Target, ribonuclease P protein component from Clostridia (possibly a single domain): MPDVAQGLVLMLPERIRLRKSKEFQRVYLDGKAFYGKFITLRVLSRGDLDDTRFGFAPSRKIRRAVDRNLVKRRYREICRKCYPFLKSGYDVVVNIKESAVTATFAELRDDFYGLLKRAGLFLTS

Starting binder, a 113-residue nanobody (VHH): DVQLQASGGGSVQAGGSLRLSCVASQNLSSDDTWGWYRQVPGSQRERVALINNDLKWVAGSVEGRFTISRDNAKNSIYLQMNNLKPEDSAVYYCRAQTYNDYWGQGTQVTVSS

Co-folded model of the target and the binder:
Amino acid sequence: MPDVAQGLVLMLPERIRLRKSKEFQRVYLDGKAFYGKFITLRVLSRGDLDDTRFGFAPSRKIRRAVDRNLVKRRYREICRKCYPFLKSGYDVVVNIKESAVTATFAELRDDFYGLLKRAGLFLTS
Amino acid sequence: DVQLQASGGGSVQAGGSLRLSCVASQNLSSDDTWGWYRQVPGSQRERVALINNDLKWVAGSVEGRFTISRDNAKNSIYLQMNNLKPEDSAVYYCRAQTYNDYWGQGTQVTVSS
Repeated sequence: MPDVAQGLVLMLPERIRLRKSKEFQRVYLDGKAFYGKFITLRVLSRGDLDDTRFGFAPSRKIRRAVDRNLVKRRYREICRKCYPFLKSGYDVVVNIKESAVTATFAELRDDFYGLLKRAGLFLTS
Repeated sequence: DVQLQASGGGSVQAGGSLRLSCVASQNLSSDDTWGWYRQVPGSQRERVALINNDLKWVAGSVEGRFTISRDNAKNSIYLQMNNLKPEDSAVYYCRAQTYNDYWGQGTQVTVSS
């Protein structure tokens, strides 16, 4: 696993991360859920024009810390690549299921993109 | 560091066409997002078109008229601009979003009626 720590450092700018437990709690309380194969996407409209923010929360059922860190890194990387195509003004929590540990990158990406599309977060023409 | 060089701007009559080019000084991943943005004096820079390996997007105001494309062998992206209108006049900037954020110097497009 060359340079996993370096990849984690460079994944997403701080301004687009959900970091505080209060921010996660608001999304869990007031957000709308979209259920995927490998994740549940929880989406809260803030009603402003500030940057959309993401938080990644692996399931506690993912027993090994290395596996939890790996799936977080993969979803942060997928998020970074599509982020320019997303609408602003949302707080989003990505709950990562145990099944994500053995999925391919393409499978994780396609599931994530499909949920973002269903949630209406992709930019429209 | 990566440097982006934009070119292809100029003056054209309404209804005409231009092709913008942007070349990177180093190979970028096909997964990195490239884009074209434009800015009219007194306004904020706006997104015009975006492309990466998986996704492509164009603004509604230019849909059907502008096409973004990429040539990985040349480390370049292009913006084909057809049926140009005076409101398309702006400085056009290319952008590459990797783990870092790189901007080109811009190229002026002027469309006369």

The site combines helical target residues, including Arg80, Lys81, Cys82, Arg109 and Tyr113, with loops bearing Leu10 to Arg15, Pro84 to Ser88 and Phe122 to Ser125. The nanobody reaches it with its three CDR loops and framework Arg47. Numbering is sequential along each chain, rather than by an antibody scheme. All structures and binding outcomes here are computed, not measured. Each step makes substitutions in the current lead, initially the starting binder.

The first step is T33R. Thr33, in CDR1, hydrogen-bonds to the backbone of the target's Lys81 and rests on Pro84 and Phe85. In this variant, predicted recognition of the target is far poorer than in the lead. No reliable pose emerges, possibly because a long, charged arginine cannot fit where threonine sat.

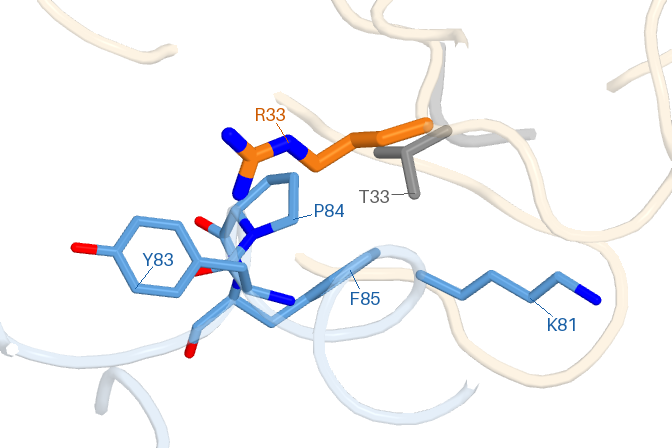
T33R laid onto the lead's pose near target Lys81, Pro84 and Phe85, with the old side chain gray, the new one orange and target residues blue. These views use one predicted model apiece and draw its polar contacts as dashes; the text follows the consensus of the predictions, so the two can differ.

D54P replaces a CDR2 aspartate that lies against the target's Arg109 and Tyr113 and forms a salt bridge with the arginine. Versus the current lead, it is predicted to bind worse. Pro54 makes no lasting contact, and the binder's Tyr99 loses its hydrogen bond to target Glu77. Losing the charge pair is a likely cost, and proline may also constrain the loop.

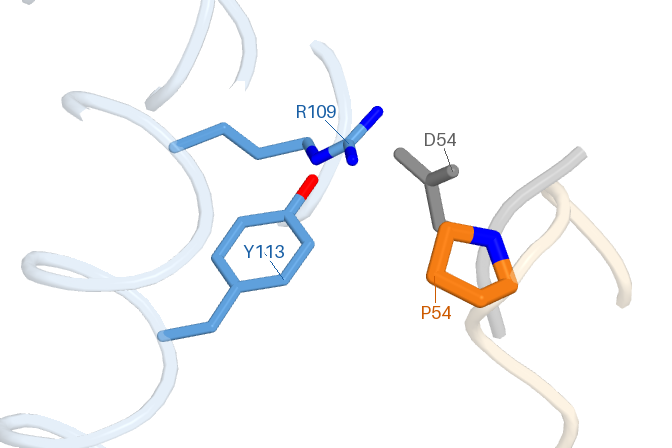
D54P beside target Arg109 and Tyr113.

L55I alters the CDR2 leucine that nestles among the target's Cys82, Phe85, Tyr113 and Phe122. The computed call on binding is strongly unfavorable, and the complex cannot be placed with confidence. Isoleucine is as large and hydrophobic as leucine, so its branching next to the backbone is the probable problem.

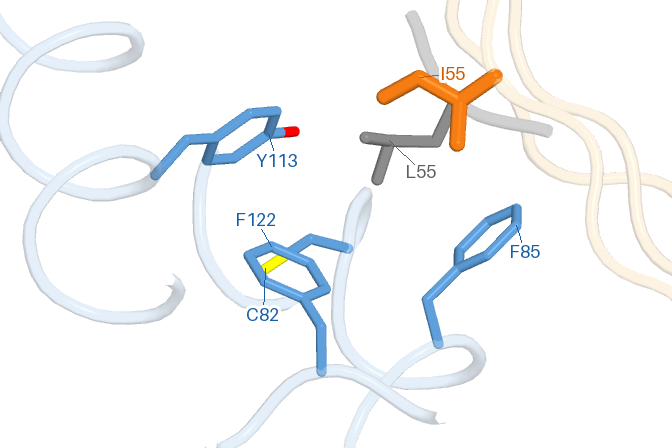
L55I among target Cys82, Phe85, Tyr113 and Phe122.

D32L/N52T/L55K changes Leu55 along with Asp32, which pairs with the target's Arg80, and Asn52, which hydrogen-bonds to the Lys81 backbone and touches Phe85. The model expects binding to fall sharply and finds no dependable pose. Removing a salt bridge, shortening the hydrogen-bonding residue and putting a charge in a hydrophobic pocket could each contribute.

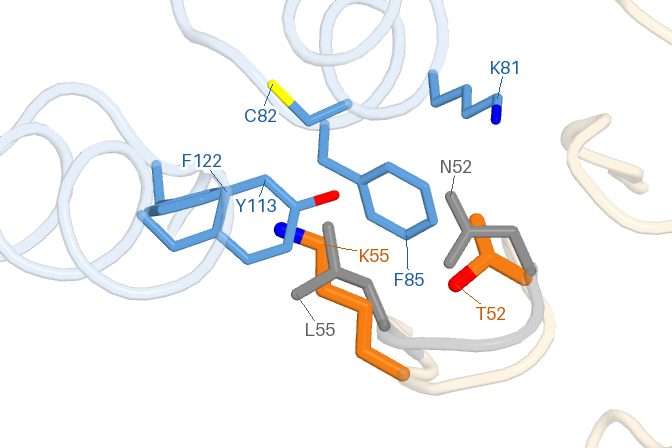
L55K and N52T laid onto the lead's pose, near target Lys81, Cys82, Phe85 and Tyr113.

Next is I51M/N52Y/Y99W. Ile51 only grazes the target's Phe85, beside Asn52, while Tyr99 in CDR3 lies on target Leu10, Met11 and Arg80 and hydrogen-bonds to Glu77. In silico, this looks like a major downgrade. The pose is uncertain. Crowding is plausible, but this step cannot say which substitution is responsible.

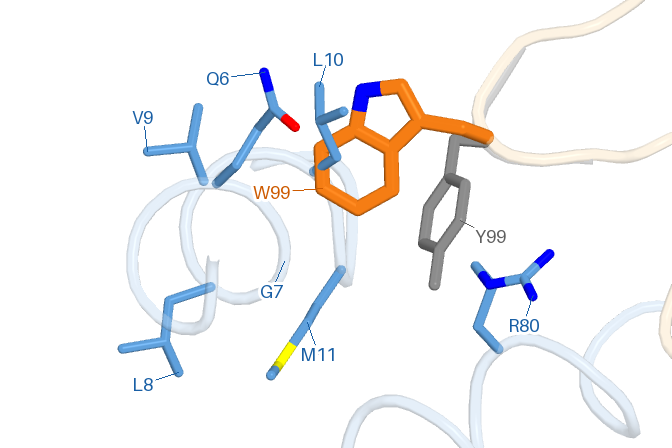
Y99W laid onto the lead's pose, near target Leu10, Met11 and Arg80.

L50R/D54A/L55A changes Leu50, which covers the target's Pro84 and Phe85, together with the salt-bridging Asp54 and pocket-filling Leu55. The predicted effect on binding is very unfavorable, with no trustworthy pose. Placing a charge on a hydrophobic patch while trimming nearby contacts probably leaves CDR2 little to hold.

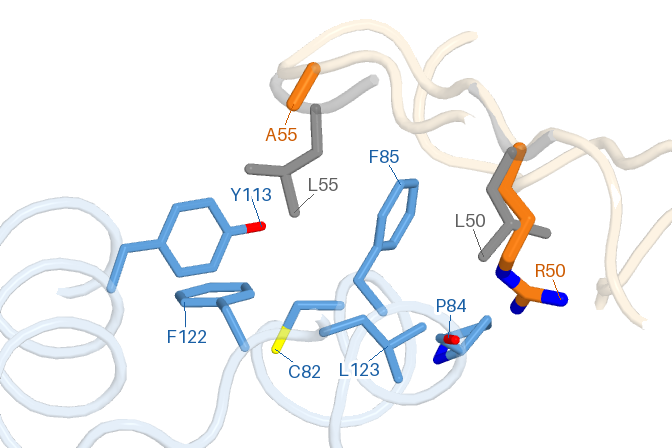
L55A and L50R laid onto the lead's pose, near target Pro84, Phe85, Tyr113 and Phe122.

L50F changes only the leucine over the target's Pro84 and Phe85. Modelled recognition is much poorer than in the current lead, and no pose is well supported. Phenylalanine is still hydrophobic, which suggests that its larger, rigid ring fits badly.

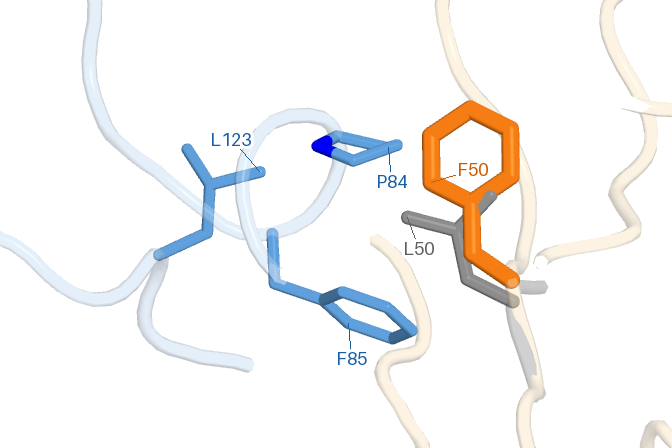
L50F beside target Pro84, Phe85 and Leu123.

L55T/V58Y/T98D combines the pocket position with Val58, which brushes the target's Ser125, and Thr98, whose backbone hydrogen-bonds to Arg80. Versus the lead, it is expected to bind far worse. The model settles on no clear pose. Threonine branches as isoleucine does and may share its problem, though the other substitutions could matter too.

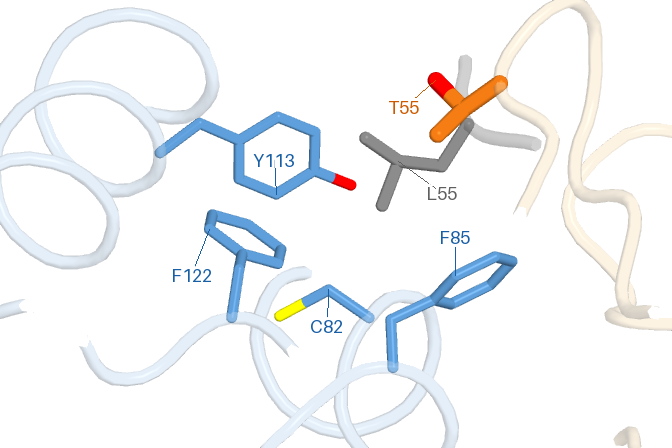
L55T laid onto the lead's pose, among target Cys82, Phe85, Tyr113 and Phe122.

L55A alone shortens the leucine in the target's Cys82, Phe85, Tyr113 and Phe122 pocket. The computed call is unfavorable. Ala55 touches only Phe85, and neighboring Asp54 loses target Arg109 and Tyr113. Elsewhere, the binder's Arg47 gains a hydrogen bond to the Leu86 backbone, while its Asp101 pairs with target Arg15 and its Arg95 approaches that same positive charge. Underfilling the pocket seems costly, though less so than filling it with isoleucine.

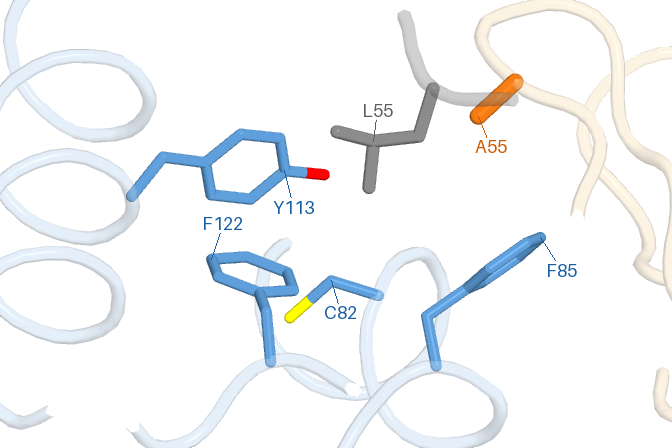
L55A among target Cys82, Phe85, Tyr113 and Phe122.

D54E/L55M/Y99L changes the partner of the target's Arg109, the pocket leucine, and the tyrosine on target Leu10, Met11, Glu77 and Arg80. The model expects binding to rise, and this becomes the current lead. Glu54 forms a salt bridge with target Lys81 and a hydrogen bond to Tyr113, Met55 sits against Cys82, Phe85 and Tyr113, and Leu99 meets Leu10, Met11 and Leu12. The binder's Arg47 gains the Leu86 backbone bond and its Arg95 and Asp101 approach target Arg15, while Thr33 and Thr98 lose their hydrogen bonds. Glutamate's reach and methionine's flexible, unbranched chain may suit the site, but no substitution can be credited alone.

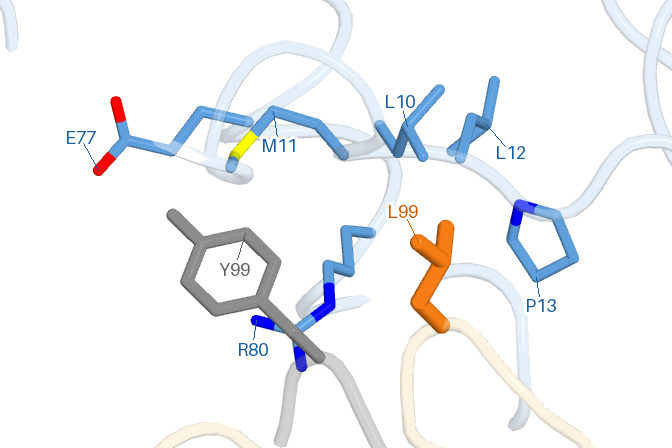
Y99L near target Leu10, Met11, Leu12, Glu77 and Arg80.

L99W replaces the leucine now resting on the target's Leu10, Met11 and Leu12. In silico it looks like an upgrade, and it becomes the current lead. Trp99 keeps Leu10 and Met11 and extends to Arg76, Glu77 and Arg80, although the binder's Asp101 no longer packs against Arg15. The broad indole probably helps by spanning loop and helix. In this design, Glu54 pairs with target Arg109.

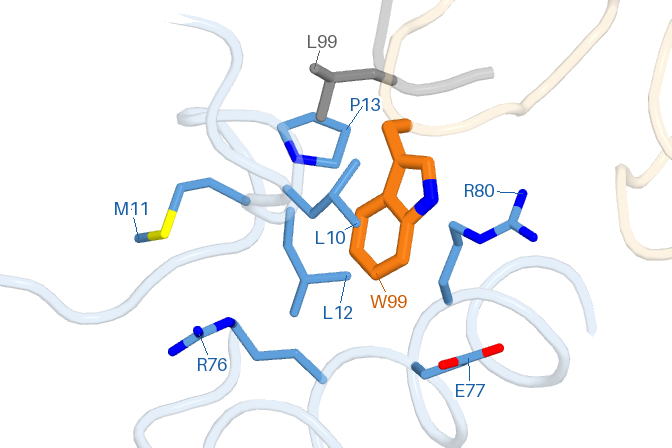
L99W near target Leu10, Met11, Arg76, Glu77 and Arg80.

D31R/D32G/N52D changes Asp31, which pairs with the target's Lys81 and sits near the like-charged Glu77, plus Asp32 on Arg80 and Asn52 on the Lys81 backbone. The predicted effect on binding is strongly unfavorable. Arg31 and Gly32 find no stable partners, and Asp52 keeps only Phe85. The binder's Thr98 regains its bond, but Glu54 loses Arg109 and Tyr113, and Met55 loses Cys82. Likely causes are the loss of acids facing a basic helix and aspartate's inability to donate asparagine's hydrogen bond.

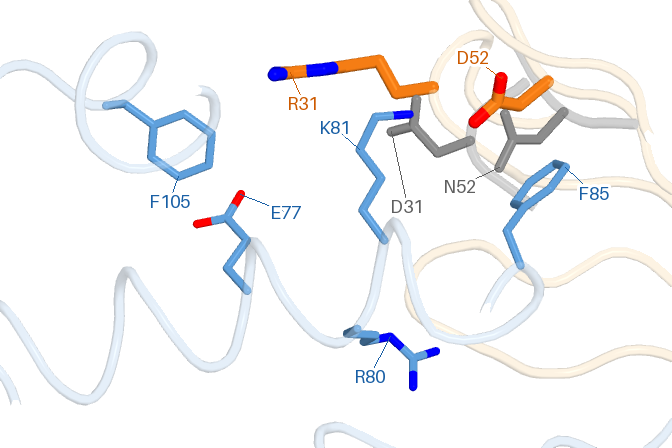
N52D and D31R near target Glu77, Arg80, Lys81 and Phe85.

N52Y alone replaces the asparagine that bonds to the target's Lys81 backbone and touches Phe85. Predicted recognition is far poorer than in the current lead, with no credible pose. Tyrosine is probably too large to preserve that close approach. This may also explain the earlier I51M/N52Y/Y99W result, since tryptophan at 99 is accommodated in the lead.

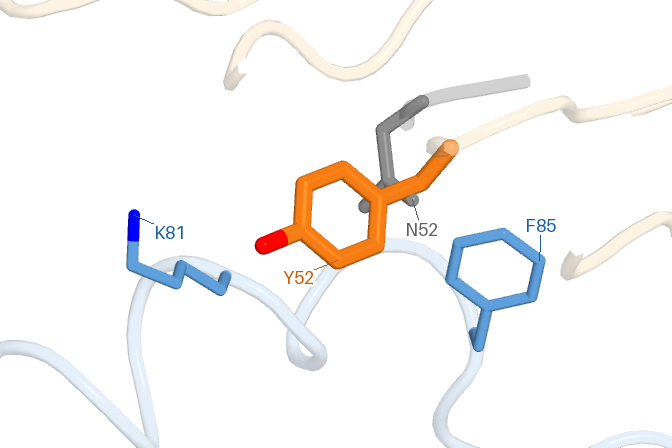
N52Y beside target Lys81 and Phe85.

L50F/I51V/E54V changes Leu50 on the target's Pro84 and Phe85, Ile51 at the edge of Phe85, and Glu54, which engages Arg109 and Tyr113. Versus the lead, it is predicted to bind much worse, and its placement is unresolved. Phe50 was already costly by itself, and valine can make neither of glutamate's polar interactions.

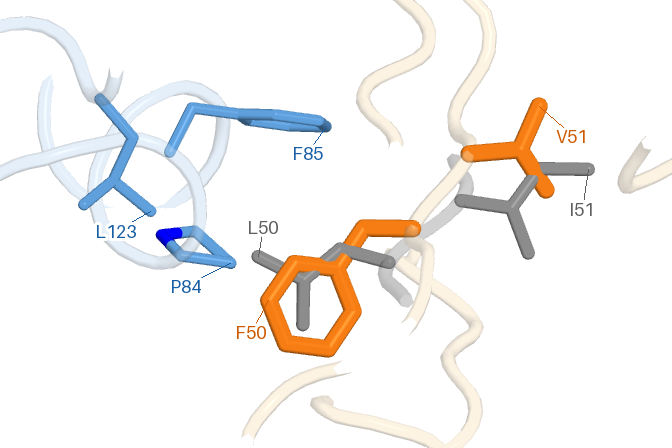
L50F and I51V near target Pro84, Phe85 and Leu123.

W99Y restores the starting residue in place of the tryptophan spanning the target's Leu10, Met11, Arg76, Glu77 and Arg80. The computed call is unfavorable. Tyr99 touches only Met11 here, without its original bond to Glu77. With tryptophan ahead of both leucine and tyrosine, the breadth of the ring appears to matter more than aromaticity alone.

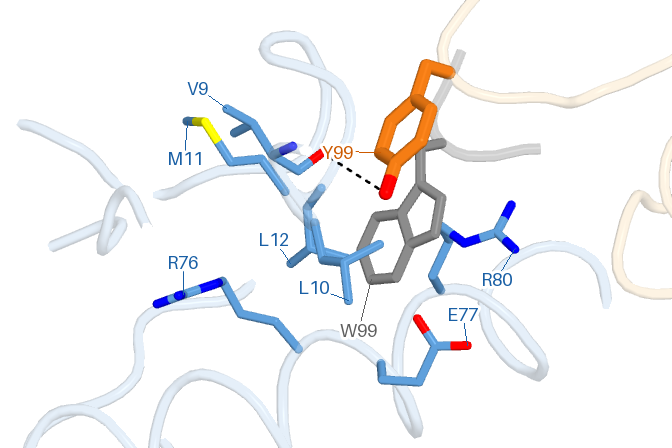
W99Y near target Leu10, Met11, Arg76, Glu77 and Arg80.

R95N replaces a CDR3 arginine that sits close to the target's similarly charged Arg15. The model expects binding to fall. Asn95 has no persistent target contact, and the binder's Thr33 recovers its bond to the Lys81 backbone. These contacts do not explain the loss; Arg95 might help support CDR3.

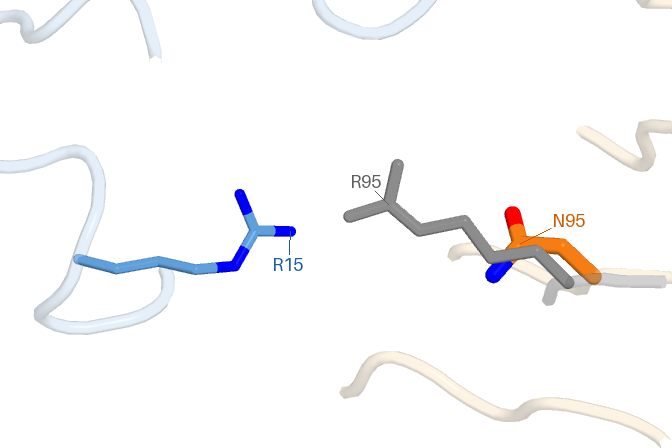
R95N near target Arg15.

L50F is now tried alone in the current lead, where Leu50 still covers the target's Pro84 and Phe85. In silico it looks like a large downgrade. Phe50 touches Phe85 but not Pro84, and the binder's Arg47 loses its bond to the Pro84 backbone, although Thr33 regains its bond to Lys81. The ring seems to disturb the close fit around the proline.

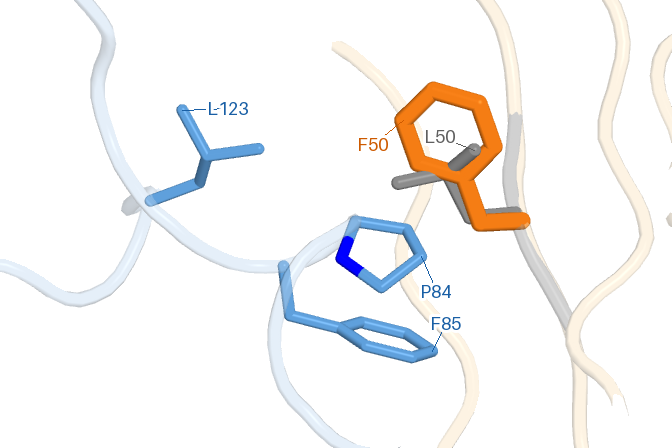
L50F near target Pro84, Phe85 and Leu123.

L50N puts an amide in place of the same leucine on the target's Pro84 and Phe85. The predicted effect on binding is very unfavorable, and no convincing pose is found. Asparagine is close to leucine in shape, so this and the phenylalanine results suggest that both hydrophobicity and size matter.

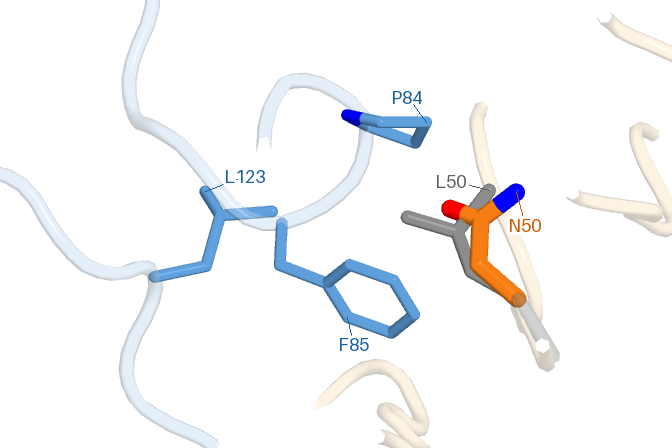
L50N near target Pro84, Phe85 and Leu123.

E54W/V58H/Q97Y changes Glu54 on the target's Arg109 and Tyr113, Val58 near Ser125, and Gln97 on Pro84. Modelled recognition is poorer than in the current lead. Trp54 lies against target Lys81, His58 still only skims Ser125, and Tyr97 covers Tyr83 as well as Pro84. The binder's Asp101 also gains contact with Pro13 and a hydrogen bond to Tyr83. The added contacts may not repay the loss of glutamate's interactions, though the substitutions are not separated.

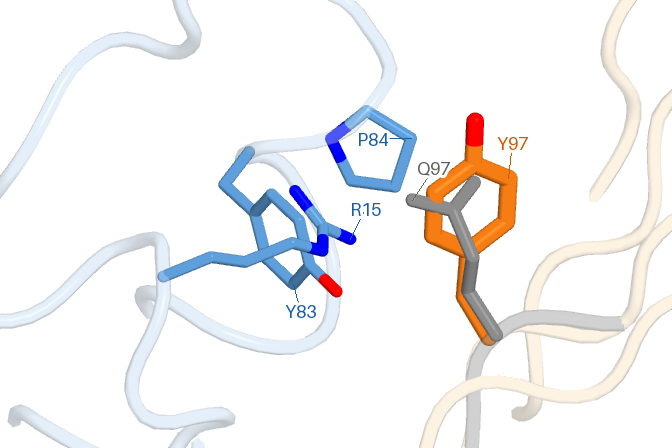
Q97Y near target Arg15, Tyr83 and Pro84.

The best design overall carries D54E/L55M/Y99W relative to the start. It is predicted to bind better than the starting nanobody, with a confidently modelled interface.

Final sequence: DVQLQASGGGSVQAGGSLRLSCVASQNLSSDDTWGWYRQVPGSQRERVALINNEMKWVAGSVEGRFTISRDNAKNSIYLQMNNLKPEDSAVYYCRAQTWNDYWGQGTQVTVSS

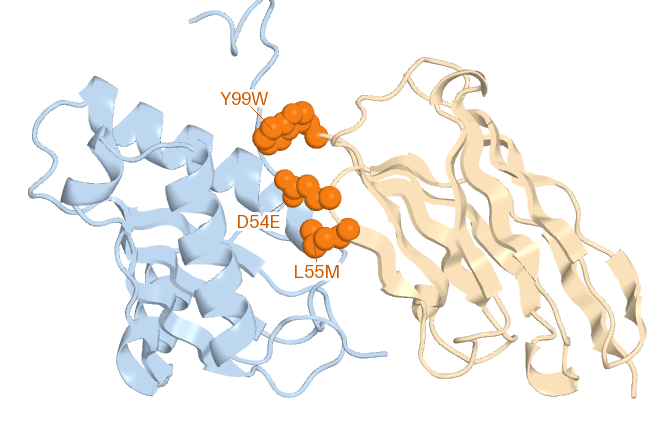
The whole final complex, with the target pale blue, the binder pale orange and side chains that differ from the start as orange spheres.

The predictions favor a close fit around the target's Pro84 and Phe85, supplied by the binder's Thr33, Leu50 and Asn52, with Arg47 and Trp57 alongside (neither was varied). Position 50 suits a medium-sized aliphatic side chain, and 52 a small hydrogen-bond donor. Position 55 suits leucine or methionine, hydrophobic residues long enough to reach into the pocket and unbranched next to the backbone. At 99, tryptophan is preferred for spanning the target's Leu10 loop and Arg80 helix.

Around this core, the modelled interface pairs the binder's Asp31, Asp32, Glu54 and Asp101 with the target's Lys81, Arg80, Arg109 and Arg15, though the evidence for keeping the acids at 31 and 32 comes only from combined substitutions, and Asp101 is untested. Arg95 fares better than asparagine despite the nearby like charge. The predictions argue against arginine at 33, aromatic or polar residues at 50, tyrosine at 52, loss of the acid at 54, and beta-branched or very small residues at 55.